User: The target is a DUF3987 domain-containing protein from Rhodobacterales, and the sequence shown may be one domain of it.
Target sequence: MNPTIVPMTEEARARFKLLSAELTGELRAASGTAFTAILARIGENALKLALIVAVGRDSTNPAIDLSAADWAIDFVRHYARQTMEAVERHVADTETEAHLKRLKEIIRAAGAKGIAKSEITRASQWLKSRDRDEILLTLIESGDVTTGMRGSSTKQAMVYRLAKWHSPWRDASGRKISQKEP
Starting binder sequence: MSLADLLDALDEVVRIEFEPIEPFDPNDPDSHALVNVTLIDADGDELPLFVEIANDDEDRFDPDPLPGYEQVGESLDTPNGRTLTIYAKED

Structure prediction before any mutation:
């Protein structure tokens, strides 16, 4: 059985080599902390994700080019950063962190369509209104949660969503940016 | 399954196999591509995925390619302005 070899361009190899060097320094700086395990898996996960993307883009002649490498590295670093920020908050008051985690899971369960404030309220009756508002603000300020509008032009509602990685090919409003040939 | 769950699954993967199901047709504005991608760990255990590429995220292909598959997180933008969606088999 002959596995298909997915080639990597020289530019992509250089980008992953740069990532490895960056991670070596970050691992040294994070030595003895809970972040070490998170940082240690960034490199392999970025490479594996870049492979999946390369195959998805062109399953006939897949190749990891610089754009796939950059995309995968940015994606994995985004989620690693979110995980490390969650760990930092876990060092805080465990009761507050438990409430924050439960509320975040309610928002995560709603997925991409998001969840309105009234729906959050109904799902989180174990929280006082003031505490709920403070946690929601904290999640927004930390970048874990974003807000947006959902509905038609005649009826719109503000919804909460887990923050997602923003593609370098879209602006902050979510509109596609014109592609340039590499 | 979340994208974080996918990243955790990737930690154990030693081999990735793929098989194109439907190639992309650049002349069809509604074209999509489907690829079987199988993640394989050191014990030979498999996690089958379907990967979909579509021209526009507002016209995202809504397949139910096999019972028991679930979308992994949200659809992802690619460098070509297309949208990539990953589906994984439920346990």
The structures here, like every verdict on binding, are computed and not measured. The first candidate carries I53V/E74Y. Position 53 is on the binder's third strand, and position 74 is in a loop. How does it fare?

Expert: It is a better predicted binder than the starting design, so both substitutions are carried forward. I53 packs against the target's G56 and R57. The slightly smaller V53 keeps R57 but not G56, while the binder's V51 picks up G56 as the pose shifts. Y74, like E74 before it, has no steady contact with the target. The contacts don't show where the gain comes from, and the two substitutions can't be separated.

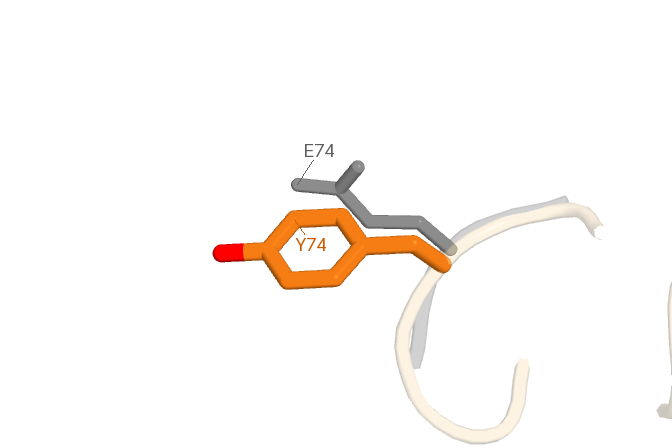
E74Y in close-up, with the old side chain gray and the new one orange; target residues would be blue, but none is close enough to be drawn. Only one of the repeated predictions is pictured each time, with dashes for its possible hydrogen bonds; only those that persist from model to model count as bonds in the text.

User: The next candidate adds L3Y/A9V/F18W to that working design. Positions 3 and 9 are on the first helix, and 18 is on the first strand. What happens?

Expert: Binding is predicted to strengthen, and all three substitutions join the working design. L3 rests on the target's F75, whereas Y3 reaches both F75 and Y79. F18 touches the target's T4, V55 and S59. W18 covers V6, V55 and P62 instead, and its side chain hydrogen-bonds to the backbone of S59. Position 9 has no steady contact before or after. A likely reason for the gain is the larger aromatic surface at 3 and 18, though the three changes arrive together and the pose moves.

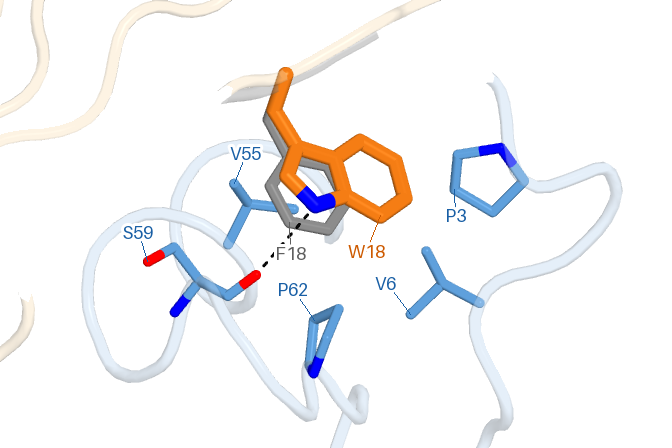
F18W in close-up, with the target's P3, V6, V55, S59 and P62.

User: Now L10Y/L49F. L10 is on the first helix and L49 on the third strand. Does adding aromatic rings here help or hurt?

Expert: It hurts: this is a much poorer predicted binder, and the working design stays as it was. L10 lies against the target's K48 and also hydrogen-bonds to it through its own backbone. L49 makes only slight contact with the target's I52. With both rings in place, the model no longer gives a pose that can be trusted, so there are no new contacts to read. The added bulk may not fit, but which ring is responsible is unknown.

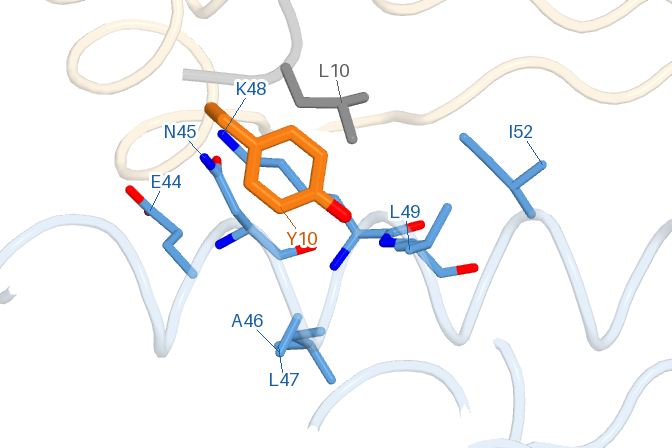
L10Y in close-up, with the target's E44, N45, A46, L47, K48, L49 and I52.

User: What about Y3W/D45N? One swaps an aromatic residue for another on the first helix. The other removes a negative charge on the third strand.

Expert: Predicted binding is about level with the working design, so neither substitution is kept. W3 packs on the target's F75 and Y79 just as Y3 does, which suggests that either ring suits this spot. Position 45 has no steady contact as D or as N. The binder's V51 loses its touch on the target's G56, with no visible cost overall.

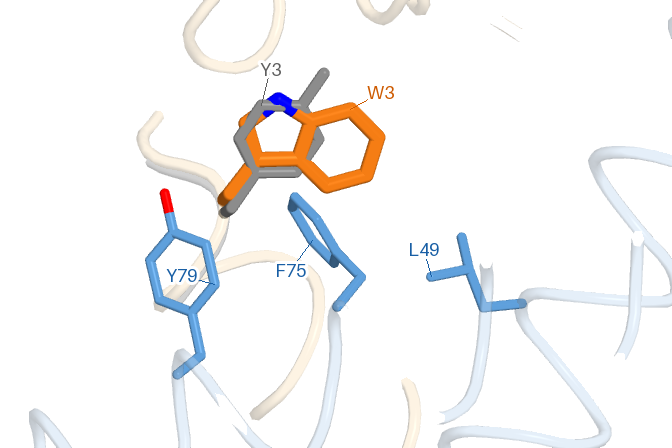
Y3W in close-up, with the target's L49, F75 and Y79.

User: The next candidate is I16W/D77L. I16 is on the first strand, against the target's K48 and L51. D77 is on the fifth strand, where its backbone hydrogen-bonds to the target's W71.

Expert: Binding is predicted to weaken greatly, and the working design is unchanged. No reliable pose remains, so the fate of those contacts can't be followed. Tryptophan is much larger than isoleucine and may be too big for the space beside K48 and L51. Still, D77L changes at the same time and could be as much to blame.

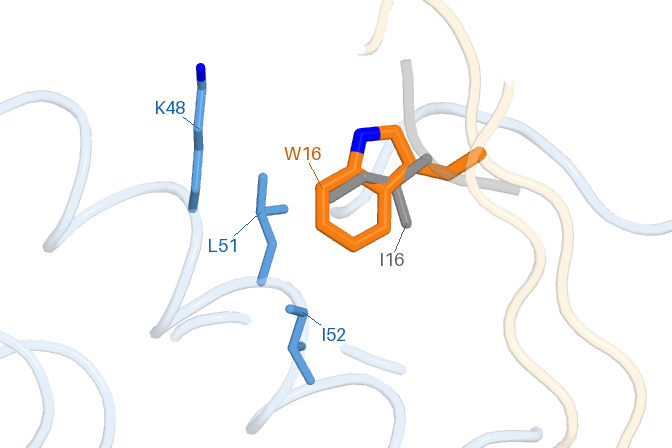
I16W in close-up, with the target's K48, L51 and I52.

User: And L7E/R60M? L7 is on the first helix, packed on the target's V76 and Y79, with a backbone hydrogen bond to the target's N45. R60 is in a loop with no steady contact.

Expert: This one is a poorer predicted binder, and the working design stands. E7 keeps only faint contact with N45, V76 and Y79, and the backbone hydrogen bond is gone. The pose shifts, and the binder's L76 also lets go of the target's F75. A charged side chain is a poor match for a greasy patch, which probably explains much of the loss. M60 touches nothing steadily, though its share isn't tested alone.

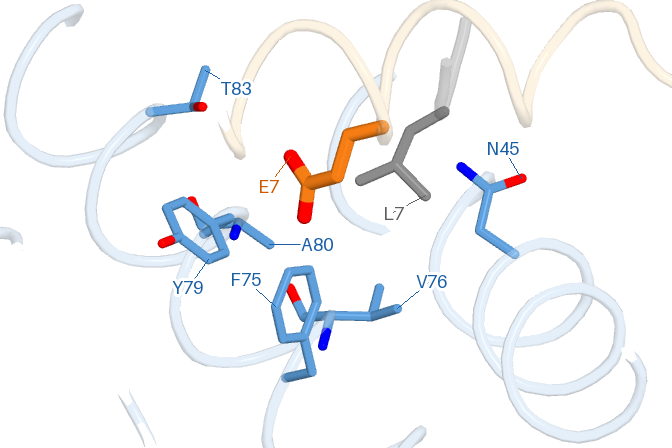
L7E in close-up, with the target's N45, F75, V76, Y79, A80 and T83.

User: Next comes I16V/L39D/L49V, all on strands. L39 and L49 each sit lightly against the target's I52. Is a smaller residue at 16 acceptable?

Expert: Not in this company: the candidate is predicted to bind far more weakly, and none of it is kept. The pose again can't be trusted. Putting a charged D39 near the target's greasy I52 is a plausible cause, but the trimming at 16 and 49 can't be cleared, because all three changes are made at once.

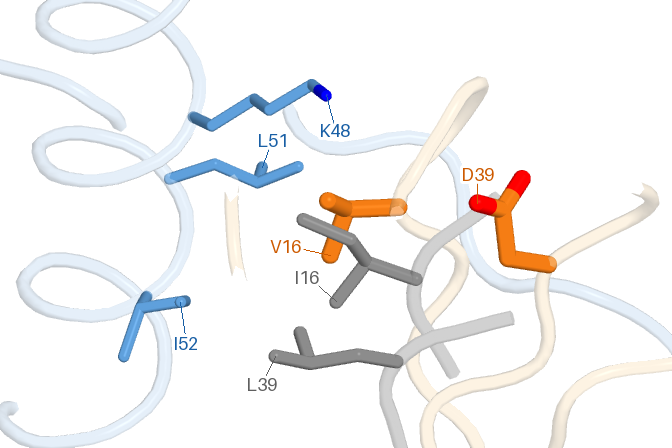
I16V and L39D in close-up, with the target's K48, L51 and I52.

User: The next candidate, D57W/Y74W, places a tryptophan in each of two loops. Neither position has a steady contact in the working design.

Expert: It is predicted to weaken binding, so D57 and Y74 stay. Neither tryptophan finds a steady contact with the target, and the pose shifts. The listed contacts don't explain the loss. They do show that a large aromatic residue adds no grip where it has nothing to lie against.

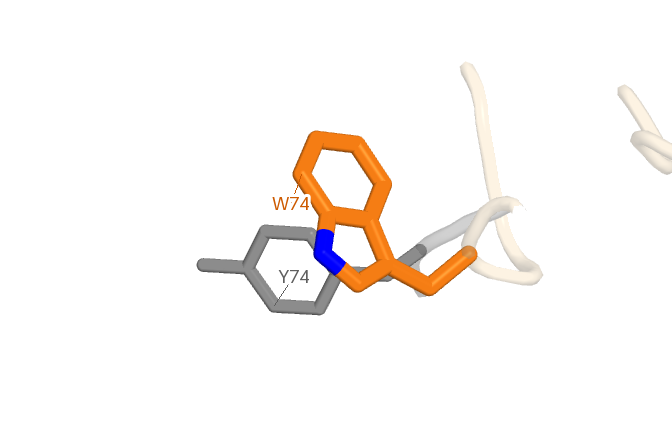
Y74W in close-up; no target residue is close enough to be drawn.

User: Now S2G/I16K/D77F, which puts a positive charge at 16, a ring at 77 and a glycine near the start of the chain.

Expert: This is a much poorer predicted binder, and the working design holds. The model offers no dependable pose. K16 would bring a positive charge towards the target's K48, which is also positive, and that may contribute. It can't be the whole story at this position, since uncharged W16 and V16 also appear in candidates that fail badly. S2 has no steady contact to lose, and F77 can't be judged from this result.

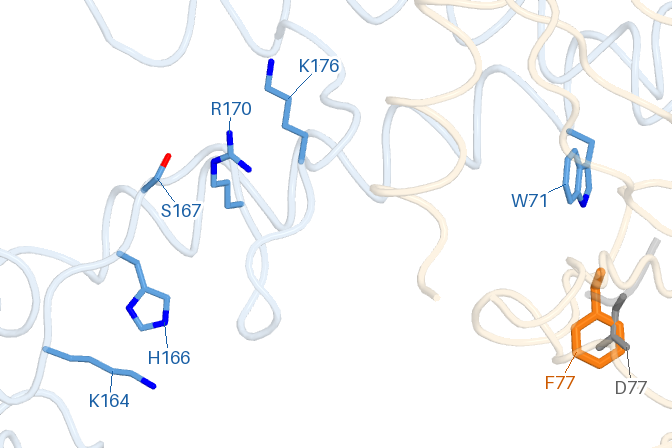
D77F in close-up, with the target's W71, K164, H166, S167, R170 and K176.

User: What does L10W/D11E do? These are neighbours on the first helix, with D11 lying against the target's R41.

Expert: Predicted binding falls sharply, and both substitutions are dropped. The pose is again unreliable. E11 keeps the negative charge that suits R41, so charge alone doesn't account for the result. Tryptophan, like tyrosine earlier, may be too bulky at 10, but both rings were tried alongside other changes.

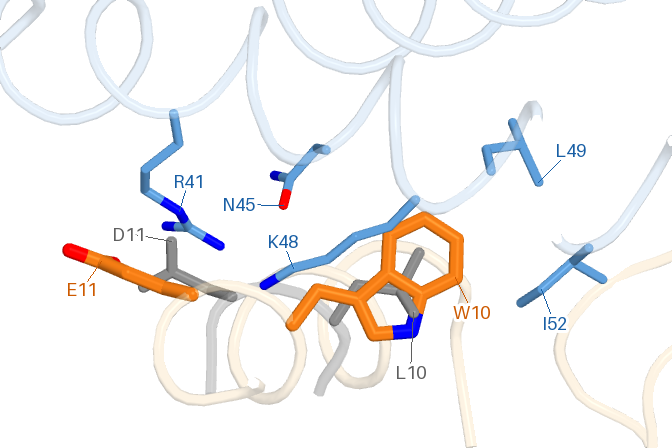
L10W and D11E in close-up, with the target's R41, N45, K48, L49 and I52.

User: The next candidate is W18L/Y74E. The first swaps the tryptophan over the target's V6, V55 and P62 for a smaller greasy residue. The second puts a charge in the loop.

Expert: Binding is predicted to be far weaker, so W18 and Y74 remain. No trustworthy pose is left to compare. L18 is still greasy, but it is smaller and has no ring nitrogen to hydrogen-bond with the backbone of the target's S59. That is the likelier source of the damage, since position 74 has no steady contact, though the pair isn't split.

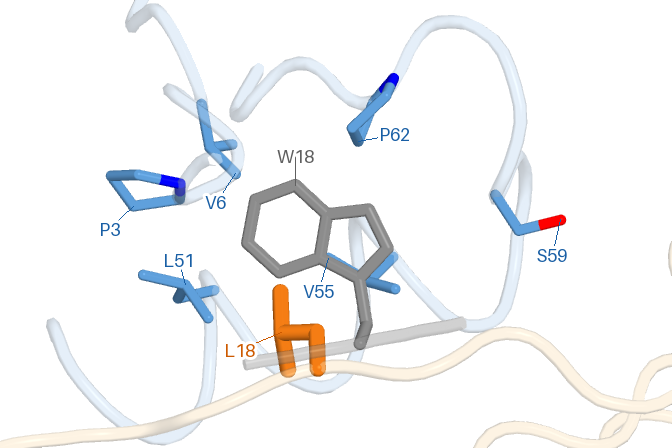
W18L in close-up, with the target's P3, V6, L51, V55, S59 and P62.

User: Y3W returns, this time with T78I on the fifth strand, where T78 has no steady contact. What is the result?

Expert: This candidate is predicted to bind better, and W3 and I78 enter the working design. W3 keeps the same partners as Y3, the target's F75 and Y79. I78 makes new contacts with the target's R57 and W71, and the neighbouring P79 now packs on W71 too. V51 loses G56. Y3W made little difference beside D45N, so the greasy I78 is the likelier source of the gain, though it isn't tested alone.

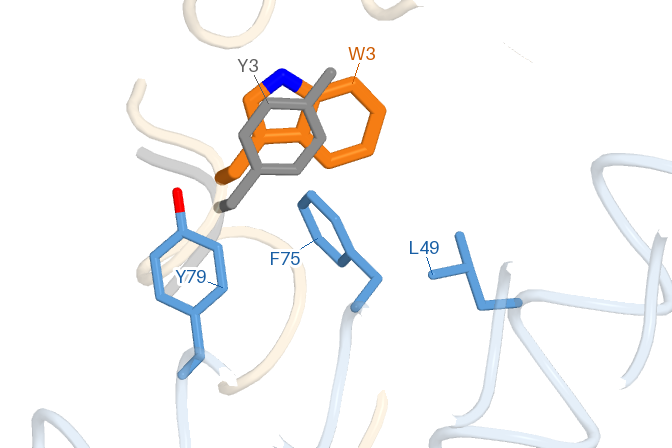
Y3W in close-up, with the target's L49, F75 and Y79.

User: Next is V53A/D77F. V53 packs on the target's G56 and R57, and the backbone of D77 still bonds to W71.

Expert: It is a far poorer predicted binder, and neither substitution is retained. This time there is a pose to read, though it has shifted. A53 still touches G56 but no longer R57, as might be expected of a shorter side chain. F77 keeps the backbone hydrogen bond to W71, so losing that bond isn't the explanation. The contacts lost look small for so large a drop, and the cause stays open.

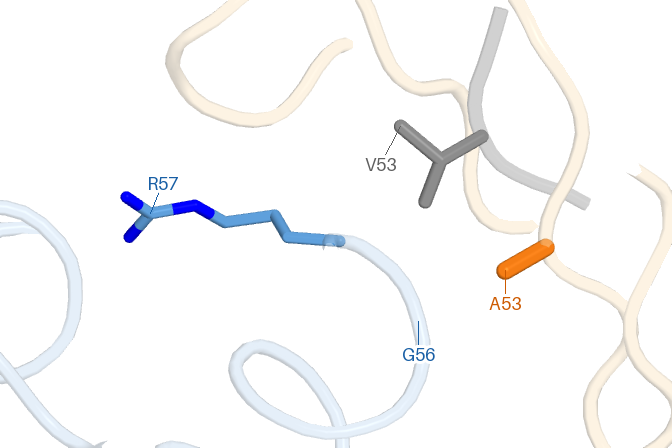
V53A in close-up, with the target's G56 and R57.

User: And V13D/P20D? V13 is in the loop after the first helix, with a backbone hydrogen bond to the target's K48. P20 is on the first strand, against the target's M1 and S59.

Expert: Binding is predicted to weaken, and the working design keeps V13 and P20. D13 loses its steady contact, although E12 takes over a backbone hydrogen bond to K48, while L10 and V14 find new packing on I52 and K48. D20 gains a hydrogen bond to S59 but gives up M1. Swapping greasy surface for charge may cost more than the new bonds return, but the two aspartates can't be told apart.

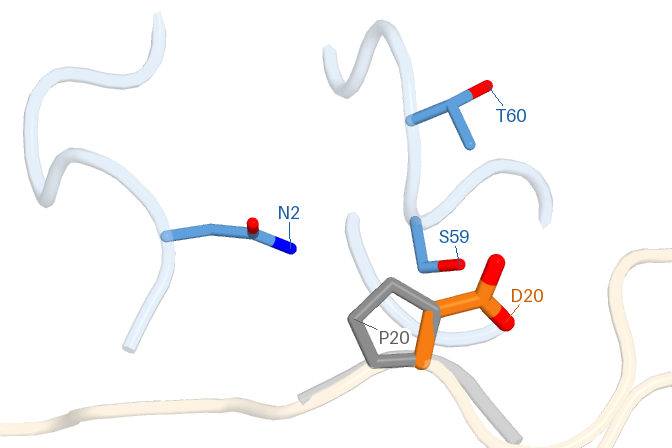
P20D in close-up, with the target's N2, S59 and T60.

User: Now W18T/V37T, which puts two threonines on neighbouring strands. V37 only grazes the target's V55.

Expert: This is a poorer predicted binder, so W18 and V37 stay. W18 packs on the target's T4, V6, V55 and P62 and hydrogen-bonds to the backbone of S59. T18 keeps V55 alone. T37 loses its light touch, and the binder's V35 comes away from S59. The small threonine probably can't cover what the tryptophan covers, and most of the lost contact is at 18.

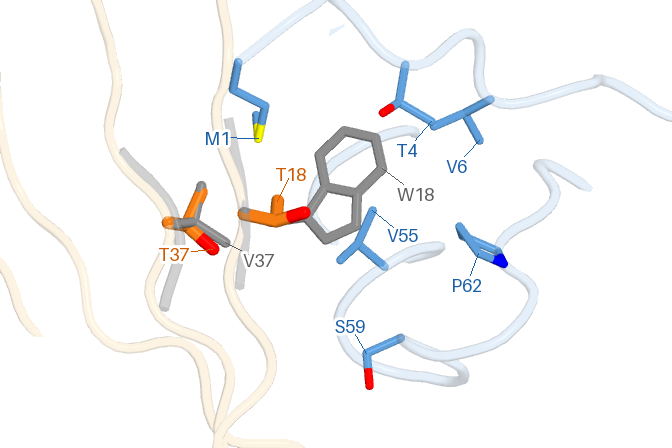
W18T and V37T in close-up, with the target's M1, T4, V6, V55, S59 and P62.

User: The next candidate combines A4M/E19F/I78R, on the first helix, first strand and fifth strand. How does it do?

Expert: It is predicted to weaken binding severely, and all three are discarded. M4 still packs on the target's Y79, as A4 does. F19 loses E19's contact with the target's M1. R78 gives up R57 and W71 for a faint touch on A172. As the pose shifts, D11 loses its backbone bond to N45, and L76 loses F75. A positive charge is a doubtful neighbour for the target's R57, which may be part of the reason, but three changes are mixed here.

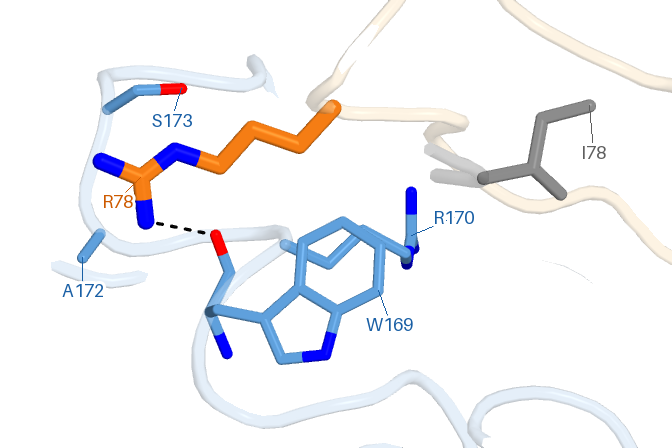
I78R in close-up, with the target's W169, R170, A172 and S173.

User: What about D11Q/L39M? The first removes the charge facing the target's R41, and the second swaps one greasy residue for another.

Expert: There is no real change in predicted binding, and the working design is left alone. Q11 still packs on R41, though the backbone hydrogen bond to the target's N45 is lost. M39 brushes I52 much as L39 does. It seems a negative charge at 11 isn't essential, provided the side chain can still lie along R41.

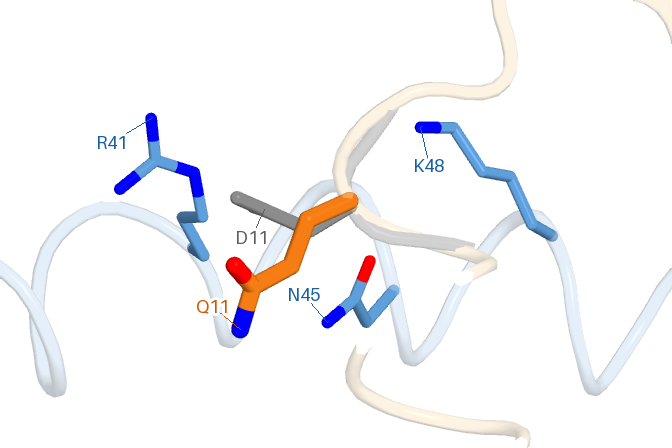
D11Q in close-up, with the target's R41, N45 and K48.

User: The next candidate is D11N/D45N, which turns two aspartates into their neutral counterparts, one on the first helix and one on the third strand.

Expert: It is a better predicted binder, and both substitutions are adopted. N11 stays on the target's R41 and hydrogen-bonds to the target's N45. The binder's own N45 now packs on the target's W169, as do V9 and V13, and V13 also reaches K48. I78 loses R57. The new cluster around W169 probably matters most. D45N made no such contact beside Y3W, so the shifted pose may matter as much as the side chain.

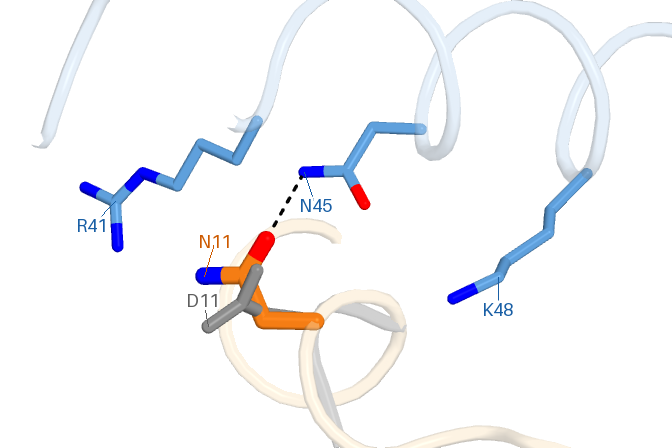
D11N in close-up, with the target's R41, N45 and K48.

User: Which design comes out best overall, and how does it compare with the start?

Expert: The working design that now includes D11N/D45N is the best, and it is predicted to bind far better than the starting design. It carries L3W, A9V, D11N, F18W, D45N, I53V, E74Y and T78I.
Final binder sequence: MSWADLLDVLNEVVRIEWEPIEPFDPNDPDSHALVNVTLIDADGNELPLFVEVANDDEDRFDPDPLPGYEQVGYSLDIPNGRTLTIYAKED

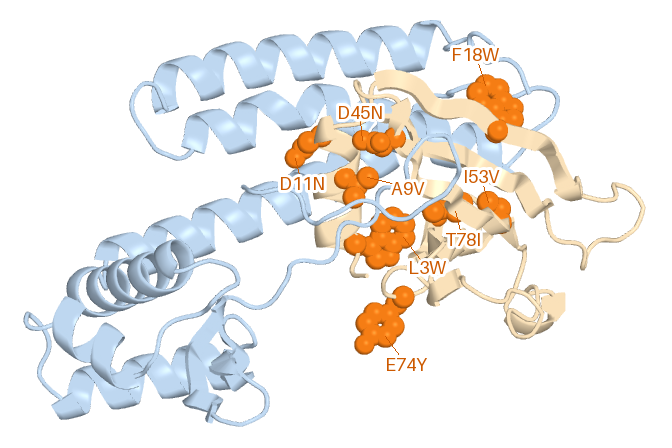
The whole final complex, with the target in pale blue, the binder in pale orange and the side chains that differ from the start as orange spheres.

User: So what does this target want from a binder?

Expert: The predictions favor a mostly greasy face with a few well-placed polar contacts. On the first helix, they favor an aromatic residue at 3 over the target's F75 and Y79, and leucine at 7 and 10. Position 11 suits a polar side chain that can lie along R41: D, N and Q all serve, while E was seen only in a failed pair.

On the first strand, W18 is the broadest anchor, and both smaller replacements came in weaker candidates. I16 looks sensitive, since larger, smaller and charged replacements all failed, though always in company. On the later strands, valine at 53 and a greasy residue at 78 suit the surface around G56, R57 and W71. D77 is best left alone, as every candidate that changed it did badly, again never singly. Around W169, V9, V13 and N45 add useful packing in the final pose.

What to avoid is charge in the greasy patches, as at 7, and probably at 39 and 78. Bulky rings at 10 and 16 are also a risk, as is trimming the side chains that do the covering. Tryptophans in loops that don't meet the target offer no visible benefit. Most of these substitutions were tested in groups, so each lesson is a lean, not a rule.